# Side-chain changes in a minibinder against a Bacillales protein

The target is a nucleotide modification associated domain-containing protein from Bacillales.

Target sequence: MKNLLIKYISRGDNHVDPNFTFLTYGDSGSRASQISNTVEPGSYVFFHTSFDRKAYITAYFYVEKILNKNDNSAEIRTLNTDSKVDDVIILGSRERSKILTSPLPFDRTLAGQLTSLKIAEDRFKGNLTELQVISNSTRSHRRLSNTDTDFLLKQCLNRG

Starting binder sequence: MTLKELVEESKKLVKELAKKMKDKGEAAVLKKVFKQVVKQSEKGPEEEIVEELEKPLKNLKAQ

Predicted starting complex, target first:
């Protein structure tokens, strides 16, 4: 499995990552290791965030290139994005990446359809909210099967 | 079209599309994402940024 689902938190203007203008995403530490071990050129990386107690898929990158600060420092210094401080940087293809103009709700139904996430249905029946279950289950980067990736691409087709 | 004009058109289209959305959470997320896209556009060369803003605007107009 080479594709990822990545949760992000919008920090406003202080630290913009992912950057949906320049199509960069950076990570450090163990999260960077997850990227280095999973993602390659040609991978899809889907991004989700929450707003007002609901989760949404907002974009995906088709990965064009991966930069490592130990090997690609000269190229990293040319970046105009906040990700340049990170250990690993994903560069998305302008042609094949998509910023959703109609965000995809990442709700209990979608969570159940993405079987590679292995989110047990019983977790939604307890005392946690829908968002809490999804957020807790996706705190780390999650690998997506090819089937789930193709399904997500189809769900995003007319949303951007 | 200038970057300033494209920025203003982008803001107008996002606002109009958000009013048509049934889900207010989707509308708020759209606004948040595209506000940041526009703000980041000011950091690059104007020529590249105009092209990069025109693509998502075209998609917004098609909806």
């Amino acid at each position: 499995m080479k594709n990822l689902l990545i949760k992000y938190i919008s920090r406003g203007d202080n630290h913009v990552d992912p950057n949906f203008t320049f199509l960069t995403y950076g990570d450090s530490g163990s999260r960077a290791s997850q990227i280095s071990n999973t993602v390659e050129p040609g991978s899809y990386v889907f991004f989700h965030t929450s707003f007002d107690r609901k989760a949404y898929i907002t974009a995906y990158f088709y990965v064009e290139k991966i930069l490592n600060k130990n090997d690609n420092s000269a190229e990293i210094r040319t970046l105009n994005t906040d990700s340049k401080v990170d250990d690993v940087i994903i560069l998305g293809s302008r042609e094949r990446s998509k910023i959703l103009t109609s965000p995809l709700p990442f709700d209990r139904t979608l969570a159940g359809q993405l079987t590679s996430l292995k989110i047990a249905e019983d977790r939604f029946k307890g005392n946690l909210t829908e968002l809490q279950v999804i957020s807790n289950s996706t705190r780390s980067h999650r690998r997506l099967s090819n089937t789930d990736t193709d399904f997500l691409l189809k769900q995003c087709l007319n949303r951007g | 079209m200038t970057l300033k004009e494209l920025v203003e058109e982008s803001k107008k289209l996002v606002k109009e599309l958000a009013k048509k959305m049934k889900d207010k959470g989707e509308a708020a997320v759209l606004k948040k994402v595209f506000k940041q896209v526009v703000k980041q556009s000011e950091k690059g060369p104007e020529e590249e940024i105009v092209e990069e803003l025109e693509k998502p605007l075209k998609n917004l107009k098609a909806q």

All structures and effects here are computed rather than measured, with each outcome drawn from a comparison of predicted interfaces.

## Helices 2 and 3

What happens when binder glutamine 36 changes to proline? In helix 2 of the starting design, our first reference, the glutamine rests against target Val16 and hydrogen-bonds to the backbone of target Gly12. The result is a predicted loss. The variant cannot be placed reliably on the target, perhaps because proline both removes that bond and disturbs the helix.

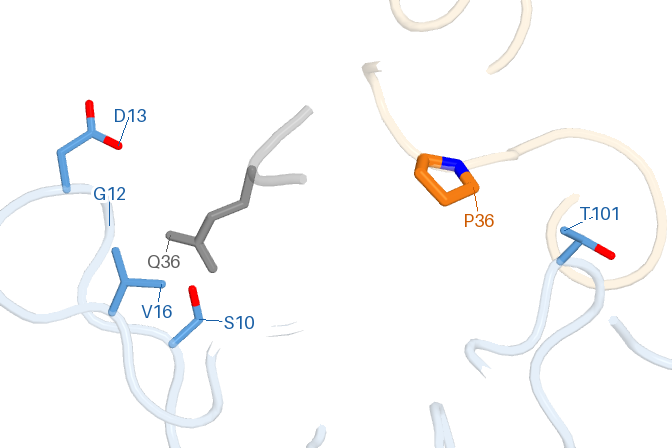
Glutamine 36 (gray) to proline (orange), overlaid on the earlier pose, with target residues including Gly12, Asp13 and Val16 in blue. Here and below, any dashes link polar atoms that lie close in one sampled model; the text follows the consensus of the predictions, so the two can differ.

How does changing glutamate 26 to glutamine affect the design? This helix 2 glutamate lies against target Tyr56 and Pro105. A large predicted gain follows, and the variant becomes the reference. Gln26 packs against target Tyr56 and Pro103, hydrogen-bonds to Ser102 and the Pro103 backbone, and bonds to Tyr56 through its own backbone. The likely advantage is that an amide can donate a hydrogen bond to a backbone carbonyl, which a charged carboxylate cannot.

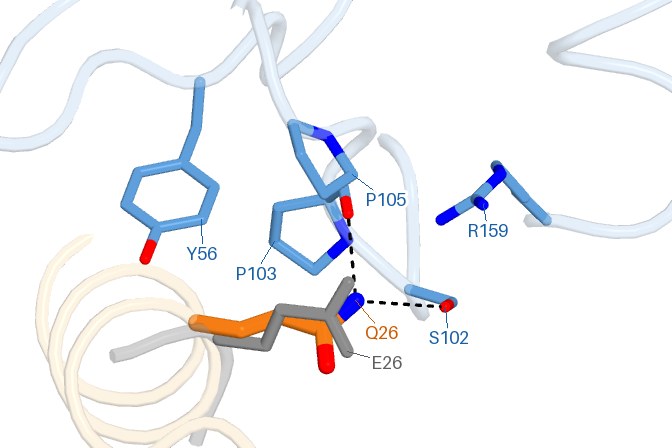
Glutamate 26 to glutamine, beside target Tyr56, Ser102, Pro103 and Pro105.

What comes of changing isoleucine 49 to alanine in helix 3? The isoleucine leans on target Phe22. This is a predicted gain, and it is carried forward. Ala49 has no consistent target contact at this stage, while binder Glu52 now meets target Thr21. A smaller side chain may let the helix settle more comfortably.

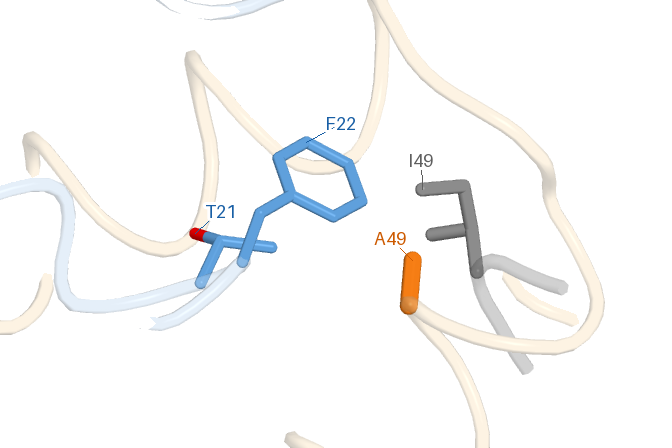
Isoleucine 49 to alanine, near target Thr21 and Phe22.

## The loops and the start of helix 2

What if loop residue methionine 21 changes to tryptophan? The methionine only grazes target Thr101 and Ser102. The predicted loss is large, so methionine stays. Tryptophan packs against both residues and target Pro103, so the contacts alone do not explain the result; its rigid ring may be hard to accommodate.

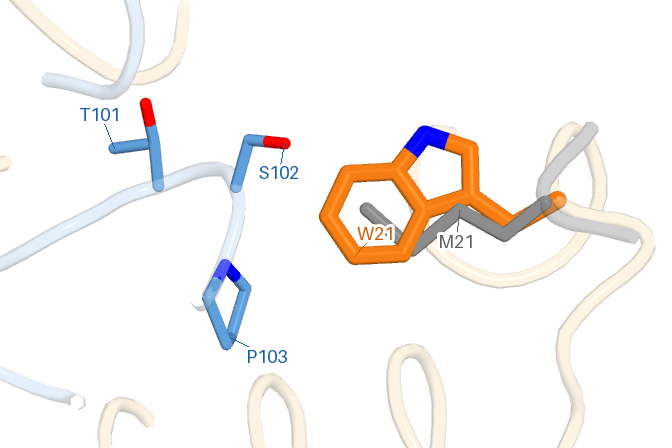
Methionine 21 to tryptophan, with target Thr101, Ser102 and Pro103.

In the same loop, how does aspartate 23 to tryptophan fare? The aspartate forms a salt bridge with target Lys54 and both touches and hydrogen-bonds to target Tyr56. The change brings a large predicted loss and is dropped. No dependable bound arrangement emerges, plausibly because a bulky, neutral ring cannot replace those polar interactions.

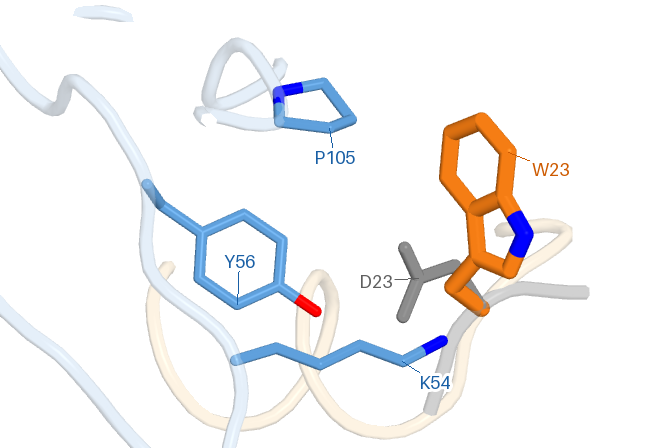
Aspartate 23 to tryptophan, near target Lys54, Tyr56 and Pro105.

What follows from changing proline 45 to aspartate? In the loop before helix 3, the proline just brushes target Asn80. The prediction is essentially unchanged, and the reference stands. Aspartate finds no lasting partner on the target, which suggests that little is traded either way.

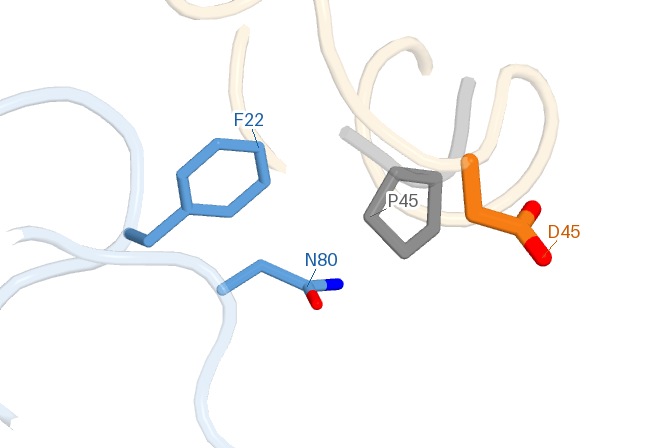
Proline 45 to aspartate, near target Phe22 and Asn80.

How does the design respond to changing methionine 21 to histidine? The methionine still sits at the fringe of target Thr101 and Ser102. A predicted loss leaves it in place. Histidine touches target Ser102 and hydrogen-bonds to the Thr101 backbone, but binder Gln26 loses its bond to Ser102 and its packing against Pro103. Since both ring side chains fare worse, methionine's flexibility may matter here.

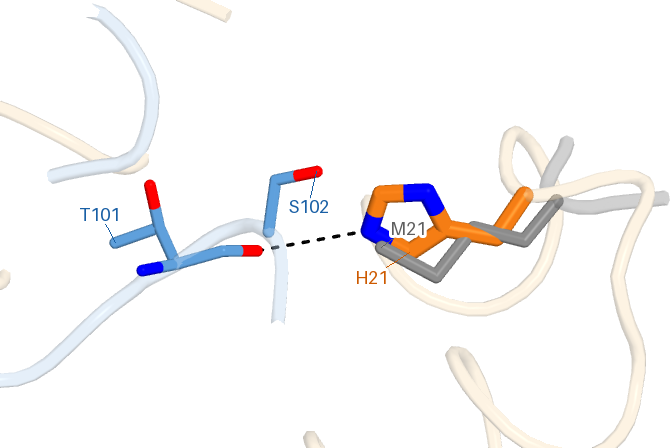
Methionine 21 to histidine, beside target Thr101 and Ser102.

What does glycine 25 to tyrosine do near the start of helix 2? The glycine scarcely reaches target Phe51 and Tyr56. The answer is a large predicted loss, and glycine remains. The new ring lies against target Phe51, Asp52, Lys54 and Tyr56, while binder Asp23 stops packing against that tyrosine. The added bulk may intrude on a useful arrangement.

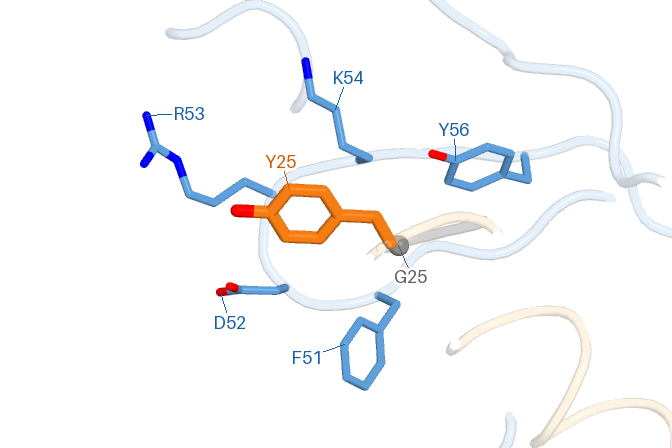
Glycine 25 to tyrosine, among target Phe51, Asp52, Lys54 and Tyr56.

## Along helix 2

What is the effect of changing valine 37 to methionine? The valine contacts target Phe20, and its backbone hydrogen-bonds to target Thr21. A predicted gain makes this the new reference. Methionine keeps both interactions and also reaches target Ile99, although binder Gln40 no longer packs against Thr21. The longer, flexible chain probably spans this hydrophobic patch better.

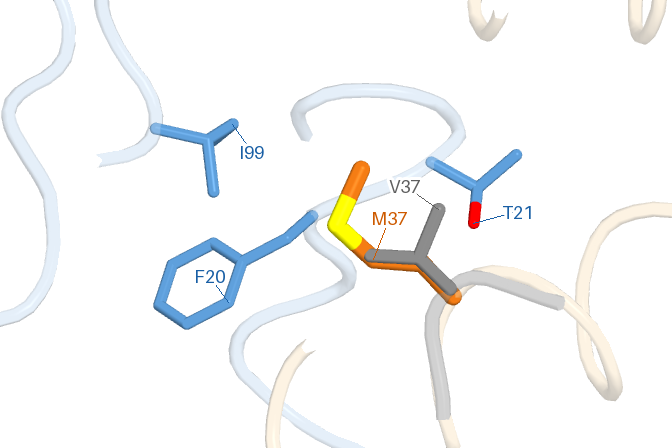
Valine 37 to methionine, with target Phe20, Thr21 and Ile99.

A turn further along, what if glutamine 40 changes to lysine? The glutamine sits against target Val16 and Asn19 and hydrogen-bonds to the latter. This round gives a large predicted loss and is set aside. The variant's position on the target is uncertain. Lysine adds a positive charge and cannot accept hydrogen bonds as the amide does, and either difference could matter.

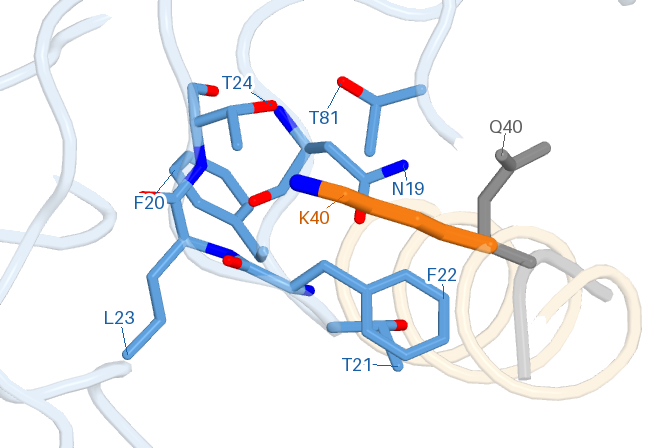
Glutamine 40 to lysine, overlaid on the earlier pose, near target Asn19, Phe20, Thr21 and Phe22.

How does glycine 25 to asparagine compare with the reference? The glycine makes only glancing contact with target Phe51 and Tyr56. The two designs come out about level, so glycine is kept. Asparagine touches target Phe51, Lys54 and Tyr56 and hydrogen-bonds to the Asp52 backbone, but binder Asp23 loses its salt bridge to Lys54. As with tyrosine, new contacts seem to come at Asp23's expense, though here the trade may be even.

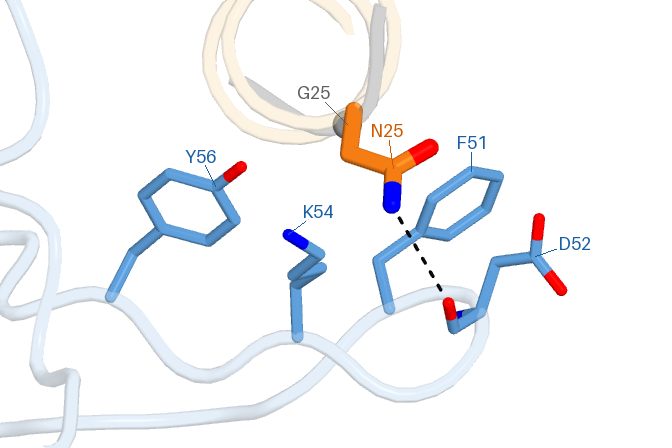
Glycine 25 to asparagine, among target Phe51, Asp52, Lys54 and Tyr56.

What happens on changing methionine 37 to phenylalanine? The methionine bridges target Phe20 and Ile99, with its backbone bonded to target Thr21. There is a large predicted loss, and methionine is retained. Phenylalanine preserves those contacts and adds packing against Thr21, yet binder Lys55 loses a hydrogen bond to the target Glu95 backbone, and binder Gln63 stops packing against target Thr101. A rigid ring here may shift how helix 3 meets the target.

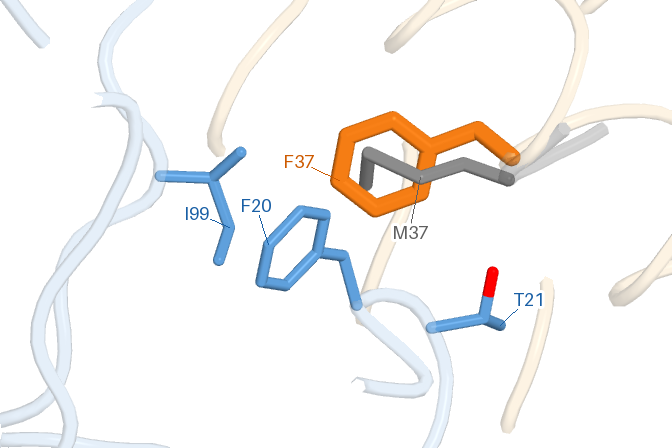
Methionine 37 to phenylalanine, with target Phe20, Thr21 and Ile99.

## Helix 3 and the edges of the interface

What does changing proline 56 to tyrosine do in the binder's helix 3? The proline makes only faint contact with target Thr101. The outcome is a predicted gain, and the change joins the reference. The tyrosine covers target Ile99 and Thr101. Elsewhere, binder Gln36 meets target Phe20, binder Gln40 exchanges its hydrogen bond to target Asn19 for bonds to the Pro18 and Phe20 backbones, and binder Lys39 loses its salt bridge to target Asp13. Added packing and removal of a helical proline could both help; this round cannot separate them.

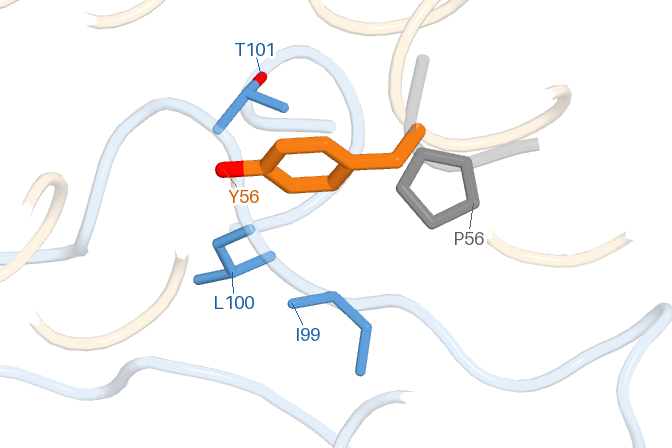
Binder proline 56 to tyrosine, beside target Ile99, Leu100 and Thr101.

How does alanine 49 to glutamine turn out? In the current reference, the alanine rests on target Phe22. The change yields a predicted loss and is not kept. Glutamine contacts target Thr21 and Phe22, while binder Gln40 loses a hydrogen bond to the Thr21 backbone. Alanine has now outranked both isoleucine and glutamine, suggesting that space is limited.

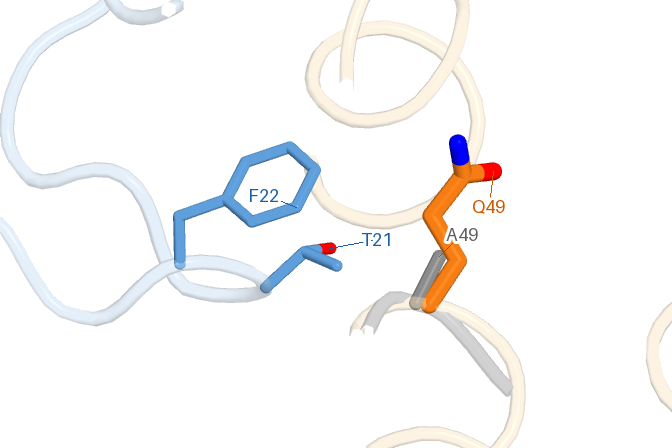
Alanine 49 to glutamine, near target Thr21 and Phe22.

What results from changing glutamate 51 to histidine? This helix 3 glutamate lies against target Arg94 and forms a salt bridge with it. The predicted effect is neutral, and glutamate stays. Histidine hardly reaches the arginine, so this salt bridge appears to contribute little.

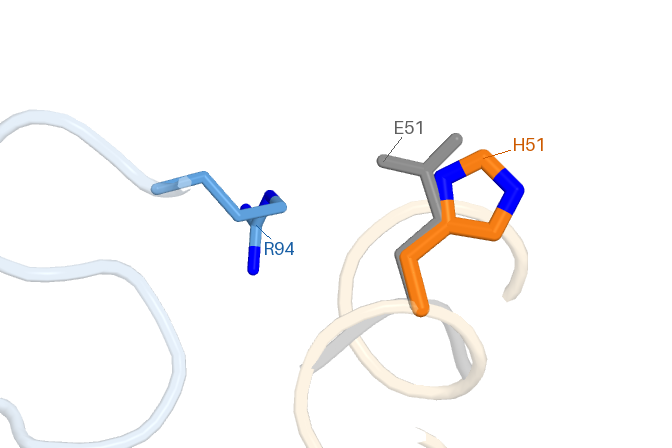
Glutamate 51 to histidine, beside target Arg94.

Back on helix 2, what if alanine 28 changes to glutamate? The alanine touches target Phe51. Neither a gain nor a loss is predicted, so the reference holds. Glutamate maintains the contact, perhaps through its methylene groups while its charge faces solvent.

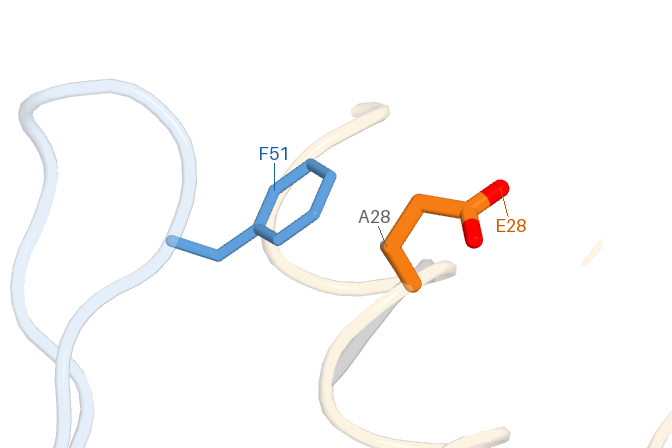
Alanine 28 to glutamate, beside target Phe51.

How does glycine 44 to serine affect the loop before helix 3? The glycine lightly skims target Phe22 and Asn80. A predicted loss keeps glycine in the design. Serine packs against Phe22, but binder Pro45 and Ala49 both lose contact with that ring, and Pro45 also leaves target Asn80. Glycine may permit a loop shape that seats its neighbours better.

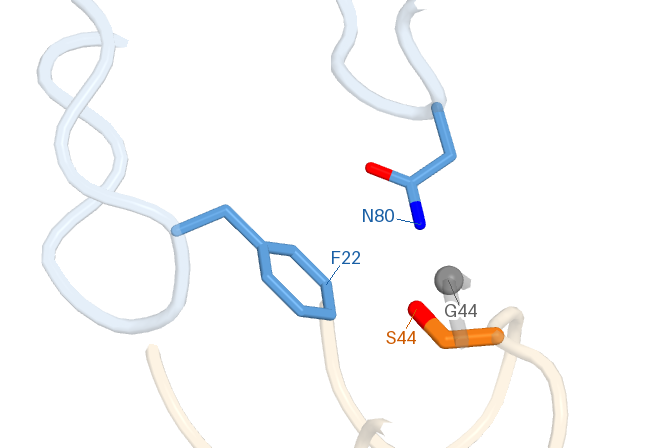
Glycine 44 to serine, near target Phe22 and Asn80.

## The whole interface

The best design combines glutamate 26 to glutamine, valine 37 to methionine, isoleucine 49 to alanine and proline 56 to tyrosine. It shows a large predicted gain over the start, and its interface is modelled with confidence.

Best binder sequence: MTLKELVEESKKLVKELAKKMKDKGQAAVLKKVFKQMVKQSEKGPEEEAVEELEKYLKNLKAQ

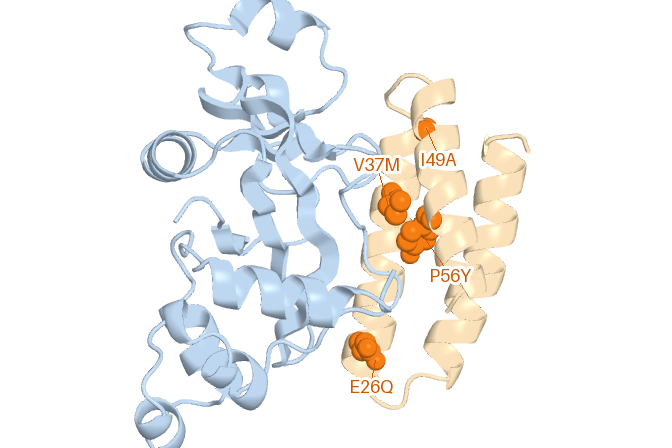
The whole complex, with the target pale blue, the binder pale orange and side chains that differ from the start as orange spheres.

Against this target, the predictions favor well-placed polar groups alongside a hydrophobic face. The polar positions are binder Asp23, paired with target Lys54 and Tyr56; Gln26, offering an amide to target Ser102 and the Pro103 backbone; and Gln40, bonding to the target backbone around Phe20. For packing, they favor flexible methionine at binder position 37, against target Phe20 and Ile99, and tyrosine at binder position 56, over target Ile99 and Thr101. Binder Val29, Leu30, Val33 and Leu60 also line the interface but remain untested.

Near target Phe22, the predictions prefer small binder residues, glycine at 44 and alanine at 49, while positions 28, 45 and 51 tolerate the changes tried. They disfavor aromatic rings at binder positions 21, 23, 25 and 37, proline at 36 and lysine at 40. Extra bulk tends to rank poorly when its new contacts displace those that other binder residues already make.